# Fitting a nanobody to a loop-rich protein surface

A surface built largely from loops poses an awkward chemical problem: its exposed backbone and charged side chains are comfortable in water, and a binder must compensate for the water it displaces. The target here, a cytoplasmic protein from Pseudomonadota, presented such a site, mixing acidic and basic residues with glycines, prolines and a tryptophan.

Target sequence: MKPIVWVGSSKDDLRRFPASARSQSGFQLDKVQRGEDPDDWKPMPTIGPGVREIRIREVAGAFRVIYVAQIGQALHVLHCFRKKTERTSLKDLQLARQRLREVMP

Starting nanobody sequence: EVQLVESGGGLVQPGGSLRLSCAASGFDLSYYSMSWVRQAPGKGLEWIGRIGVIGNTKYNPSLQSLVTISRDNSKNTLYLQMNSLRAEDTATYYCARNGASGNRLDYWGQGTTVTVSS

Predicted starting complex, target first:
């Protein structure tokens, strides 16, 4: 079971999700730690190789957890955010790219 | 376009071994879990196993002693190693991609046929 490396503020950002979204995020990340796929995800080639976005929809809104699992022996959580529009903002994409560069060898 | 092309099938004697390949194109294998499935003549589909993006595997318990799934992301290729083959392992073998949502196999290869006969 792979450990989680929380990059930048990602852990605190996840903790600030509403309770239902936070709980679902934890459930999906636990699956990924075991090597399973999340229930709903999207490849994120605009961020980098192997990067995936977990998609969580709750009554409180749409939430995203961006991660990569093929670097080292850890699951790297790059960015956690509430989606405010149908498109992921450039700001969120750029932050995830920066954090990916920080963890890449 | 997404394509999966299996190869390596053929005639093999009982007790023999065979390695099947699945060449992926139109997508980066590194994003996806991948599965092998087989279909014996006149029978339904039988799931063989899956390999996750980090290399973790899960197998059909009835087949796990006979098969090993591996992947080589640098070659965009999936492999199925089969050992101690028996006549009942005669089937068409397919590779398939585990989809991004709904936990479904969304793209399939055309299959490669393995015949185990003395």
């Amino acid at each position: 079971m792979k450990p989680i490396v929380w990059v930048g503020s990602s852990k605190d950002d996840l903790r600030r999700f509403p309770a239902s979204a936070r709980s679902q995020s934890g459930f999906q990340l636990d699956k990924v730690q075991r090597g399973e796929d999340p229930d709903d995800w999207k490849p994120m080639p605009t961020i980098g190789p192997g990067v995936r976005e977990i998609r969580i929809r709750e009554v409180a809104g749409a939430f995203r957890v961006i991660y990569v699992a093929q670097i080292g022996q850890a699951l790297h959580v790059l960015h956690c955010f509430r989606k405010k529009t149908e498109r992921t903002s450039l700001k969120d994409l750029q932050l995830a790219r920066q954090r990916l560069r920080e963890v890449m060898p | 376009e997404v394509q999966l092309v299996e190869s390596g099938g053929g005639l093999v004697q009982p007790g023999g071994s065979l390695r099947l390949s699945c060449a992926a194109s139109g997508f980066d294998l590194s994003y996806y879990s991948m599965s092998w499935v087989r279909q014996a003549p006149g029978k339904g589909l039988e799931w063989i196993g899956r390999i996750g993006v980090i290399g973790n595997t899960k197998y059909n318990p009835s087949l796990q002693s006979l098969v090993t799934i591996s992947r080589d992301n640098s070659k965009n290729t999936l492999y199925l190693q089969m050992n101690s083959l028996r006549a009942e392992d005669t089937a068409t073998y397919y590779c398939a991609r585990n989809g991004a949502s709904g936990n479904r196999l969304d793209y399939w290869g055309q299959g490669t046929t393995v015949t185990v006969s003395s």

Every structure and binding outcome below was computed rather than measured. Numbering runs sequentially along each chain, not by an antibody scheme. Each design was made from the baseline, meaning the best design so far, and compared with it. Mutations always refer to the nanobody, whose binding loops are CDR1, CDR2 and CDR3.

## Design 1: p.Ser101Tyr

Ser101 in CDR3 rested against target Asp40. The predicted effect of p.Ser101Tyr on binding, judged against the baseline, was a reduction. No reliable bound arrangement emerged, though a bulky ring may have suited this acidic loop poorly. The starting sequence remained the baseline.

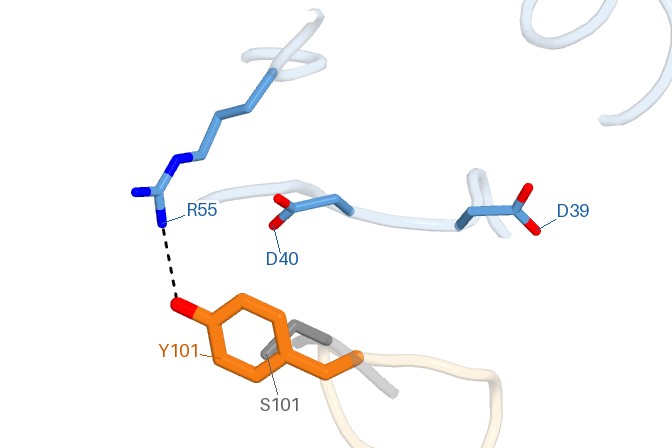
The p.Ser101Tyr site, with the old side chain in gray, the new one in orange, and target Asp39, Asp40 and Arg55 in blue. Each close-up shows one of several predicted models, with close polar atoms joined by dashes; a bond that most other predictions lack is treated as absent in the text.

## Design 2: p.Gly99Trp

Gly99 in CDR3 only grazed target Trp41. Applied to this binder, p.Gly99Trp yielded a much looser predicted binder and was dropped. The variant could not be placed with confidence; perhaps the loop could not hold its shape with an indole added.

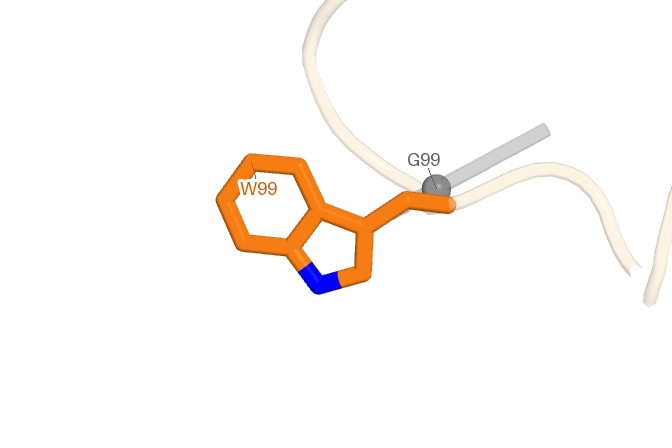
The p.Gly99Trp site, with no target residue near enough to draw.

## Design 3: p.Ser30Arg and p.Asn98Gly

The backbone of Ser30 in CDR1 hydrogen-bonded to target Gln70, while Asn98 in CDR3 brushed target Asp37. For the variant with p.Ser30Arg and p.Asn98Gly, predicted affinity fell sharply, and neither was kept. Its binding geometry was uncertain. Arginine may have crowded the interface, or glycine may have slackened CDR3, but their effects could not be separated.

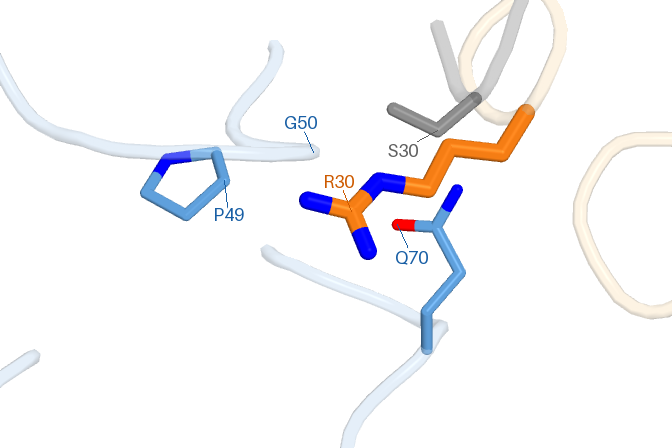
The p.Ser30Arg mutation overlaid on the earlier pose, with target Pro49, Gly50 and Gln70.

## Design 4: p.Gly99Tyr

The p.Gly99Tyr mutation put a phenol ring where glycine had skimmed target Trp41. In the model, it appeared to leave the nanobody far worse at binding, so glycine stayed. There was no dependable complex to inspect, but the parallel with tryptophan suggested little tolerance for bulk.

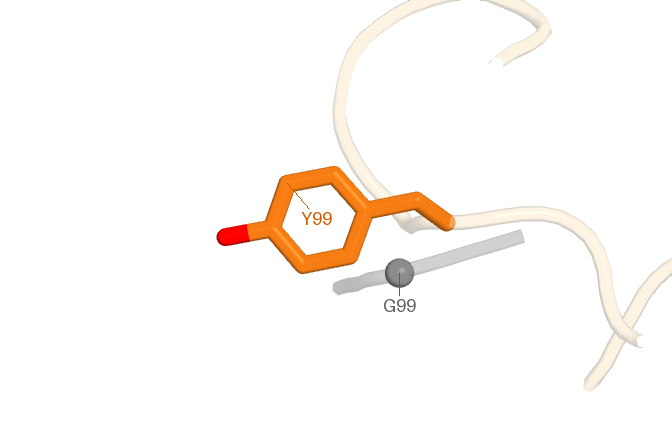
The p.Gly99Tyr site, with no target residue within drawing distance.

## Design 5: p.Tyr31Asp and p.Asn56Glu

Tyr31 in CDR1 nestled against target Pro43, Pro45, Pro49, Gly50 and Val51. It also hydrogen-bonded to the backbone of target Gly48 and, through its own backbone, to target Arg52. Asn56 in CDR2 lay against target Gly35 and hydrogen-bonded to its backbone.

The computed effect of p.Tyr31Asp with p.Asn56Glu was a large reduction in binding, and the pair was discarded. New contacts could not be assigned. Lost ring packing and extra negative charge near an acidic surface were both plausible causes.

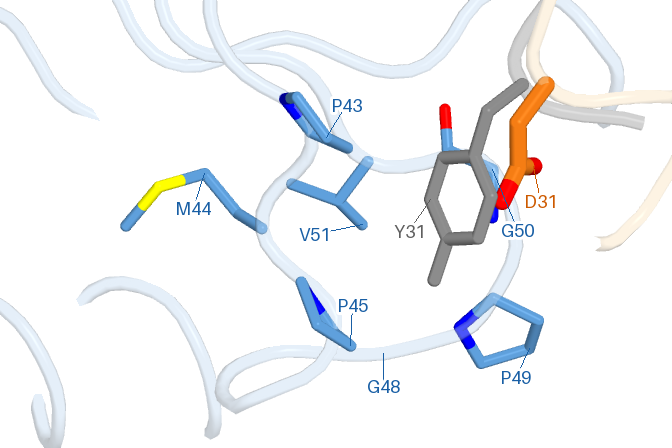
The p.Tyr31Asp mutation overlaid on the earlier pose, with target residues including Pro43, Pro45, Gly48 and Pro49.

## Design 6: p.Gly99His

Gly99, in marginal contact with target Trp41, was exchanged for histidine. The p.Gly99His mutation yielded a far looser binder in the prediction and was rejected. No trustworthy pose resulted. Since a smaller, more polar ring fared like the others, the loop probably depended on glycine's size or backbone freedom.

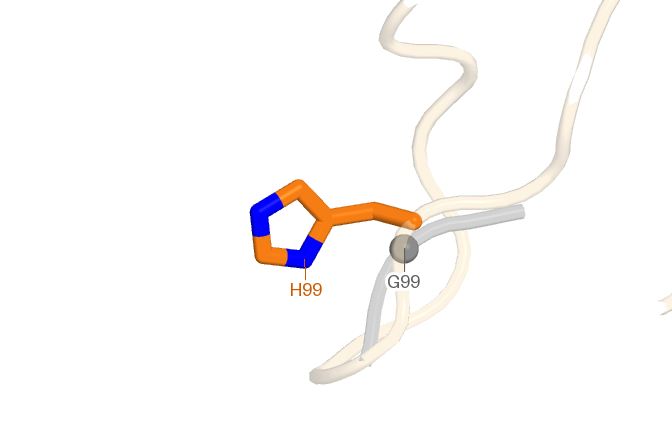
The p.Gly99His site, with no target residue close enough to appear.

## Design 7: p.Ala100Tyr

Ala100 in CDR3 sat against target Trp41, and their backbones were hydrogen-bonded. For the p.Ala100Tyr variant, expected affinity fell steeply, so alanine was retained. The model settled on no convincing complex. Backbone pairing requires a close approach, which a large ring might have prevented.

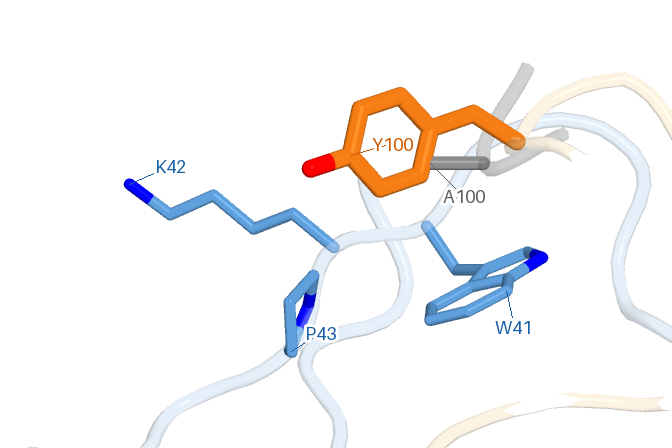
The p.Ala100Tyr site with target Trp41, Lys42 and Pro43.

## Design 8: p.Tyr31Asn

The p.Tyr31Asn mutation replaced the ring lying among the target's prolines with a short, neutral amide. In the model, it appeared to leave the nanobody much worse at binding, and it was set aside. Its placement was unresolved, but asparagine probably could neither cover the prolines nor reach the backbone of target Gly48.

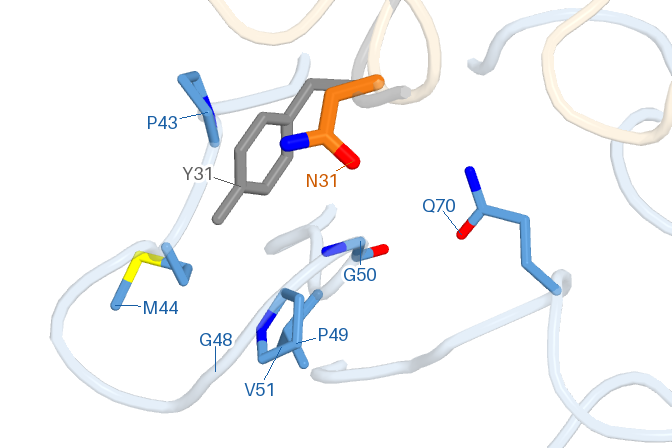
The p.Tyr31Asn mutation overlaid on the earlier pose, with target residues including Pro43, Gly48, Pro49 and Val51.

## Design 9: p.Gly52Gln

The nanobody's Gly52, in CDR2, had no consistent contact with the target. The predicted effect of p.Gly52Gln was a reduction in binding, leaving the baseline unchanged. No reliable contacts were available to explain this. An added side chain may have disturbed the loop that positioned neighbouring contact residues.

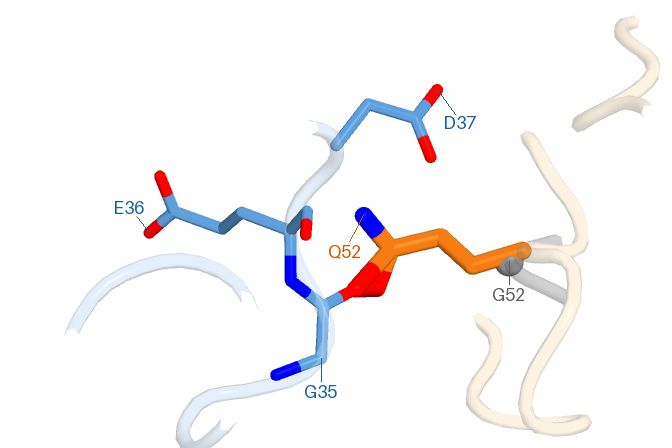
The p.Gly52Gln site with target Gly35, Glu36 and Asp37.

## Design 10: p.Tyr31Asp

Here p.Tyr31Asp was made alone, replacing the ring that lay on target Pro43, Pro45 and Pro49. It yielded a much looser predicted binder and was not kept. Although no clear pose emerged, this mutation sufficed for a large loss without p.Asn56Glu. Neutral asparagine had also fared badly, so the missing ring seemed a better explanation than charge alone.

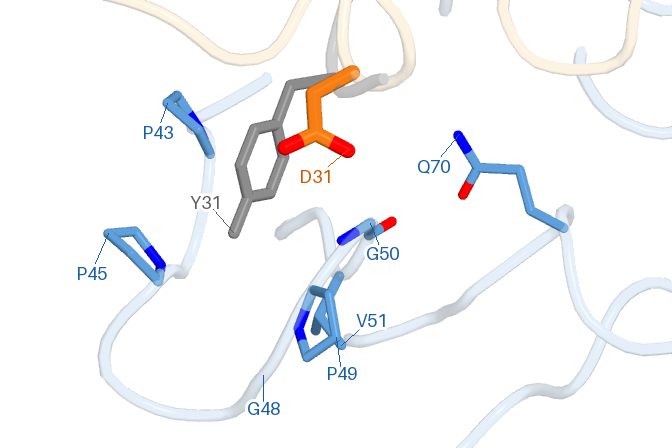
The p.Tyr31Asp mutation overlaid on the earlier pose, with target residues including Pro43, Pro45, Pro49 and Gln70.

## Design 11: p.Tyr32Gln and p.Asn56Ser

Tyr32 in CDR1 leaned on target Trp41, and Asn56 hydrogen-bonded to the backbone of target Gly35. With p.Tyr32Gln and p.Asn56Ser together, computed affinity fell far below the baseline, and both were dropped. The interface could not be modelled reliably. Removing aromatic packing, shortening the hydrogen-bonding side chain, or both could have been responsible.

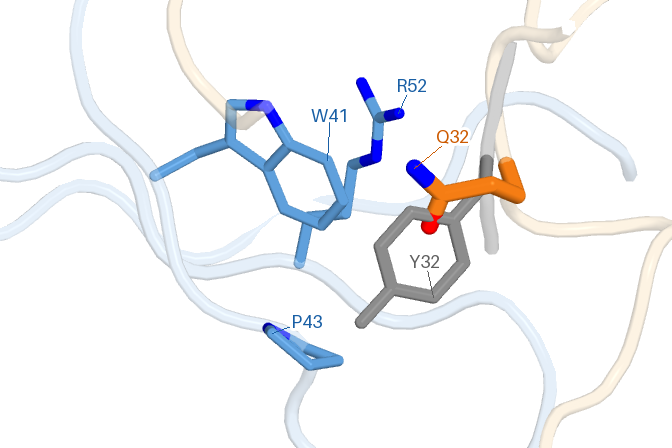
The p.Tyr32Gln mutation overlaid on the earlier pose, with target Trp41, Pro43 and Arg52.

## Design 12: p.Gly52Ser

The p.Gly52Ser mutation added a small side chain where the nanobody had no lasting target contact. In the model, it appeared to leave binding far worse, so the starting sequence still stood. The bound geometry was again uncertain. Serine cost more than the larger glutamine, hinting that backbone conformation mattered more than simple crowding.

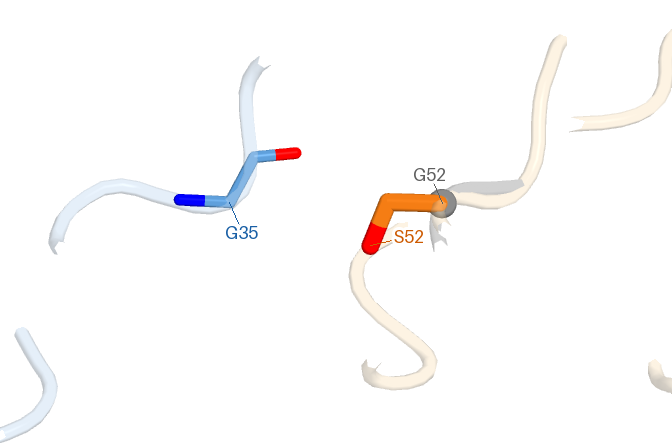
The p.Gly52Ser site with target Gly35.

## Design 13: p.Ser101Arg

Ser101 offered target Asp40 a small, neutral contact. The predicted effect of p.Ser101Arg on binding was an improvement, and this design became the baseline. Arg101 formed a salt bridge with target Asp40. A flexible, positively charged side chain probably complemented the acidic loop in a way that neither serine nor tyrosine could.

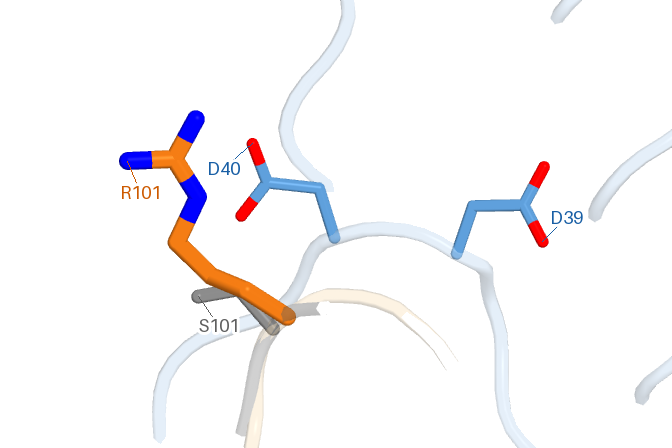
The p.Ser101Arg site with target Asp39 and Asp40.

## Design 14: p.Ala100Thr

Ala100 still touched target Trp41 and paired with its backbone. Applied to this baseline, p.Ala100Thr yielded a tighter predicted binder and was carried forward with Arg101. Thr100 kept both interactions, while Arg101 now lay near the like charge of target Arg55. These contacts did not explain the gain, though threonine may have filled the space more snugly while remaining compact.

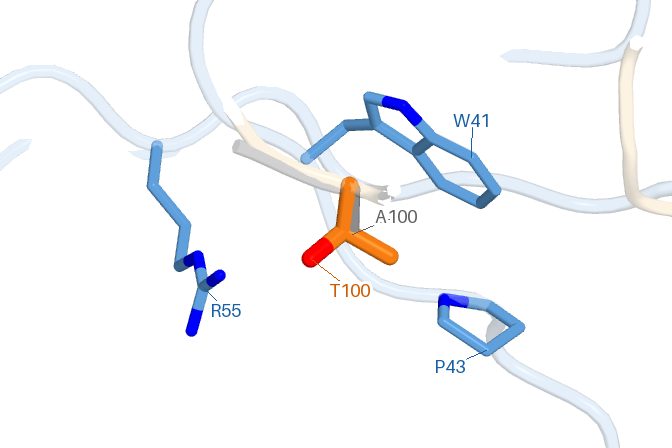
The p.Ala100Thr site with target Trp41, Pro43 and Arg55.

## Design 15: p.Ser30Ile and p.Ile54Gly

Ser30 made its backbone hydrogen bond to target Gln70, and Ile54 in CDR2 pressed against target Lys2 and Ala69. For the variant with p.Ser30Ile and p.Ile54Gly, predicted affinity rose, and both joined the baseline.

Ile30 kept the hydrogen bond and added packing against target Pro49, Gly50 and Gln70, whereas Gly54 scarcely reached its former partners. The nanobody's Arg50 gained a hydrogen bond to the backbone of target Gly35, and its Gly99 backbone gained one to target Trp41. Arg101 lost both its salt bridge to target Asp40 and its proximity to target Arg55. New nonpolar packing and a resettling of the loops may have helped, but neither mutation could be credited alone.

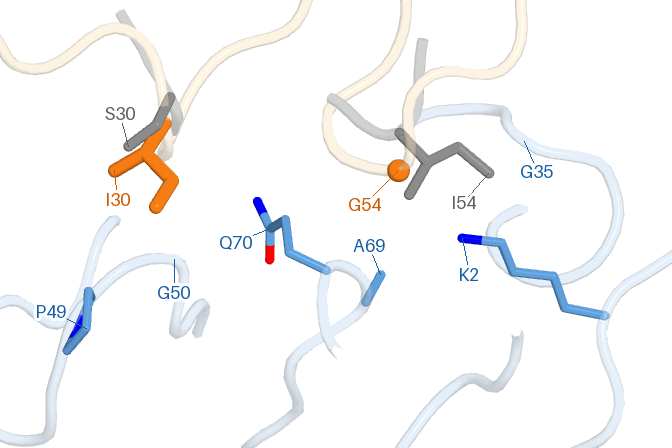
The p.Ser30Ile and p.Ile54Gly sites with target Lys2, Gly35, Pro49, Gly50, Ala69 and Gln70.

## Design 16: p.Asn56Met and p.Arg101Asn

Asn56 hydrogen-bonded to the backbone of target Gly35, and Arg101 now simply rested on target Asp40. In the model, p.Asn56Met with p.Arg101Asn appeared to leave binding about the same, and the baseline was kept.

Met56 lay along target Lys2, Arg34 and Gly35, while Asn101 only brushed target Asp39. The hydrogen bonds to target Gly35 from nanobody positions 50 and 56 disappeared. Broader packing may have offset the lost contacts, although a level result can conceal opposing effects.

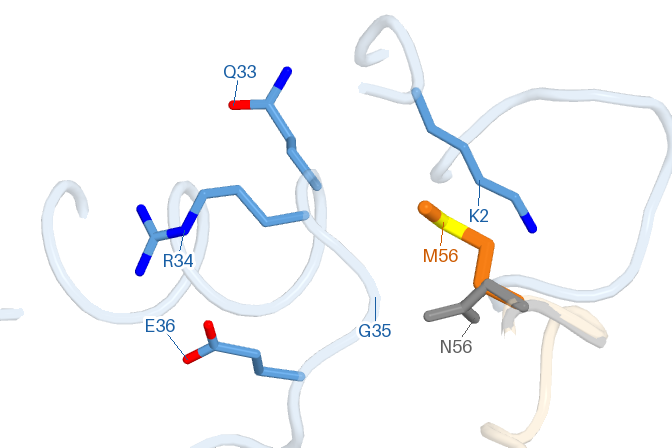
The p.Asn56Met site with target Lys2, Gln33, Arg34, Gly35 and Glu36.

## Design 17: p.Thr100Ile

Thr100 lay against target Trp41 with their backbones paired. The computed effect of p.Thr100Ile was a large reduction in binding, so threonine stayed. Ile100 preserved both interactions, but the nanobody's Asn56 lost its hydrogen bond to target Gly35. Local contacts did not account for so large a drop; the bigger, wholly nonpolar side chain may have shifted the nanobody's seating.

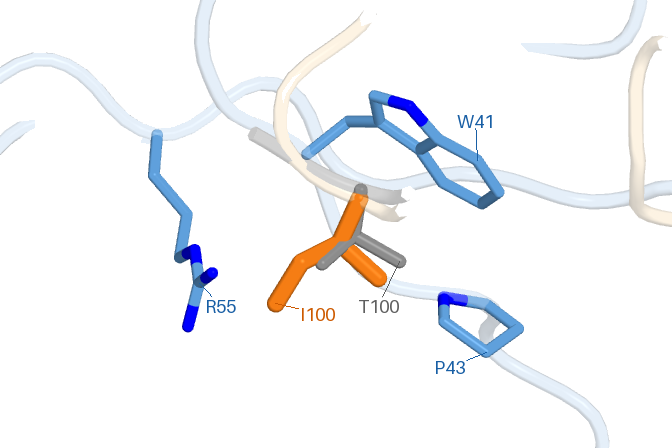
The p.Thr100Ile site with target Trp41, Pro43 and Arg55.

## Design 18: p.Ile30Glu

Ile30 covered target Pro49, Gly50 and Gln70, with a backbone hydrogen bond to the glutamine. For the p.Ile30Glu variant, expected affinity fell greatly, and isoleucine was retained. Glu30 kept only the contact with target Pro49. A carboxylate is costly to strip of water, and this uncharged patch probably offered little in return.

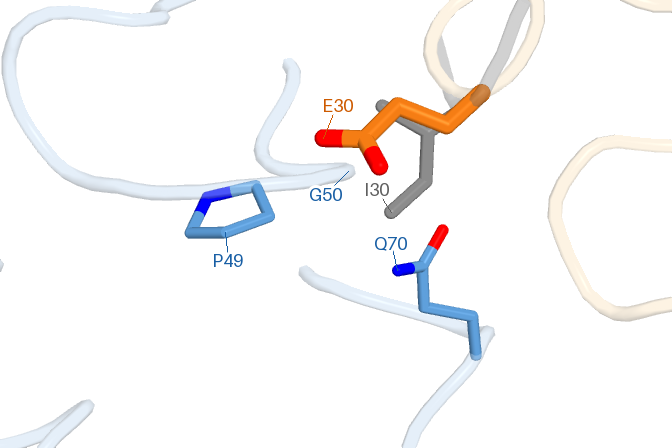
The p.Ile30Glu site with target Pro49, Gly50 and Gln70.

## Design 19: p.Thr100Tyr

The p.Thr100Tyr mutation placed a ring where threonine touched and hydrogen-bonded to target Trp41. In the model, it appeared to leave the nanobody far worse at binding, and it was rejected.

Tyr100 contacted target Trp41 and Pro43, and its backbone still hydrogen-bonded to the tryptophan, but the backbone-to-backbone pairing was gone. The nanobody's Asn56 also lost its bond to target Gly35, and Arg101 left target Asp40. As with isoleucine, extra bulk seemed to disturb the wider fit.

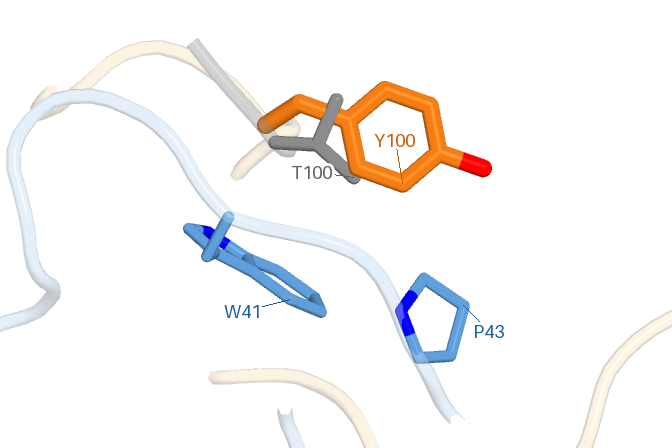
The p.Thr100Tyr site with target Trp41 and Pro43.

## The design with p.Ser30Ile, p.Ile54Gly, p.Ala100Thr and p.Ser101Arg

Design 15 ranked highest overall. It was predicted to bind far better than the starting nanobody, and its interface was modelled with confidence.

Final sequence: EVQLVESGGGLVQPGGSLRLSCAASGFDLIYYSMSWVRQAPGKGLEWIGRIGVGGNTKYNPSLQSLVTISRDNSKNTLYLQMNSLRAEDTATYYCARNGTRGNRLDYWGQGTTVTVSS

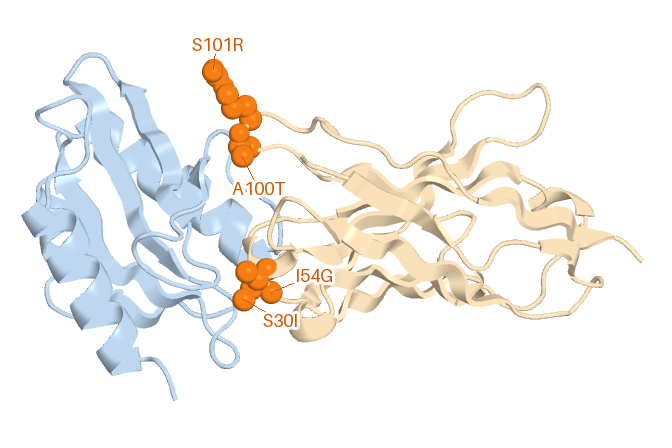
The whole final complex, with the target in pale blue, the nanobody in pale orange and the side chains that differ from the start as orange spheres.

## What this target wants from a binder

In CDR1, the predictions favored Tyr31 against the target's proline-rich patch, with nonpolar Ile30 beside it, although Ile30 was only tested together with Gly54. Tyr32 met target Trp41, and Ser33 hydrogen-bonded to target Asp37. In CDR2, Val53 lay against target Arg52 and Gln70, while the nanobody's Arg50 and Asn56 supplied hydrogen bonds to the backbone of target Gly35.

In CDR3, the predictions favored a compact residue at position 100, threonine over alanine, paired with the backbone of target Trp41. Gly102 made a similar pairing with target Asp39. Arginine was preferred to serine or tyrosine at position 101, near target Asp40, though its salt bridge did not persist and asparagine was tolerated alongside Met56.

On the nanobody, the predictions argued against short polar replacements for Tyr31, glutamate at position 30, isoleucine or tyrosine at position 100, and rings at position 99. They favored keeping both Gly52 and Gly99, which made little or no target contact at the start but probably let the loops take the shapes this surface required.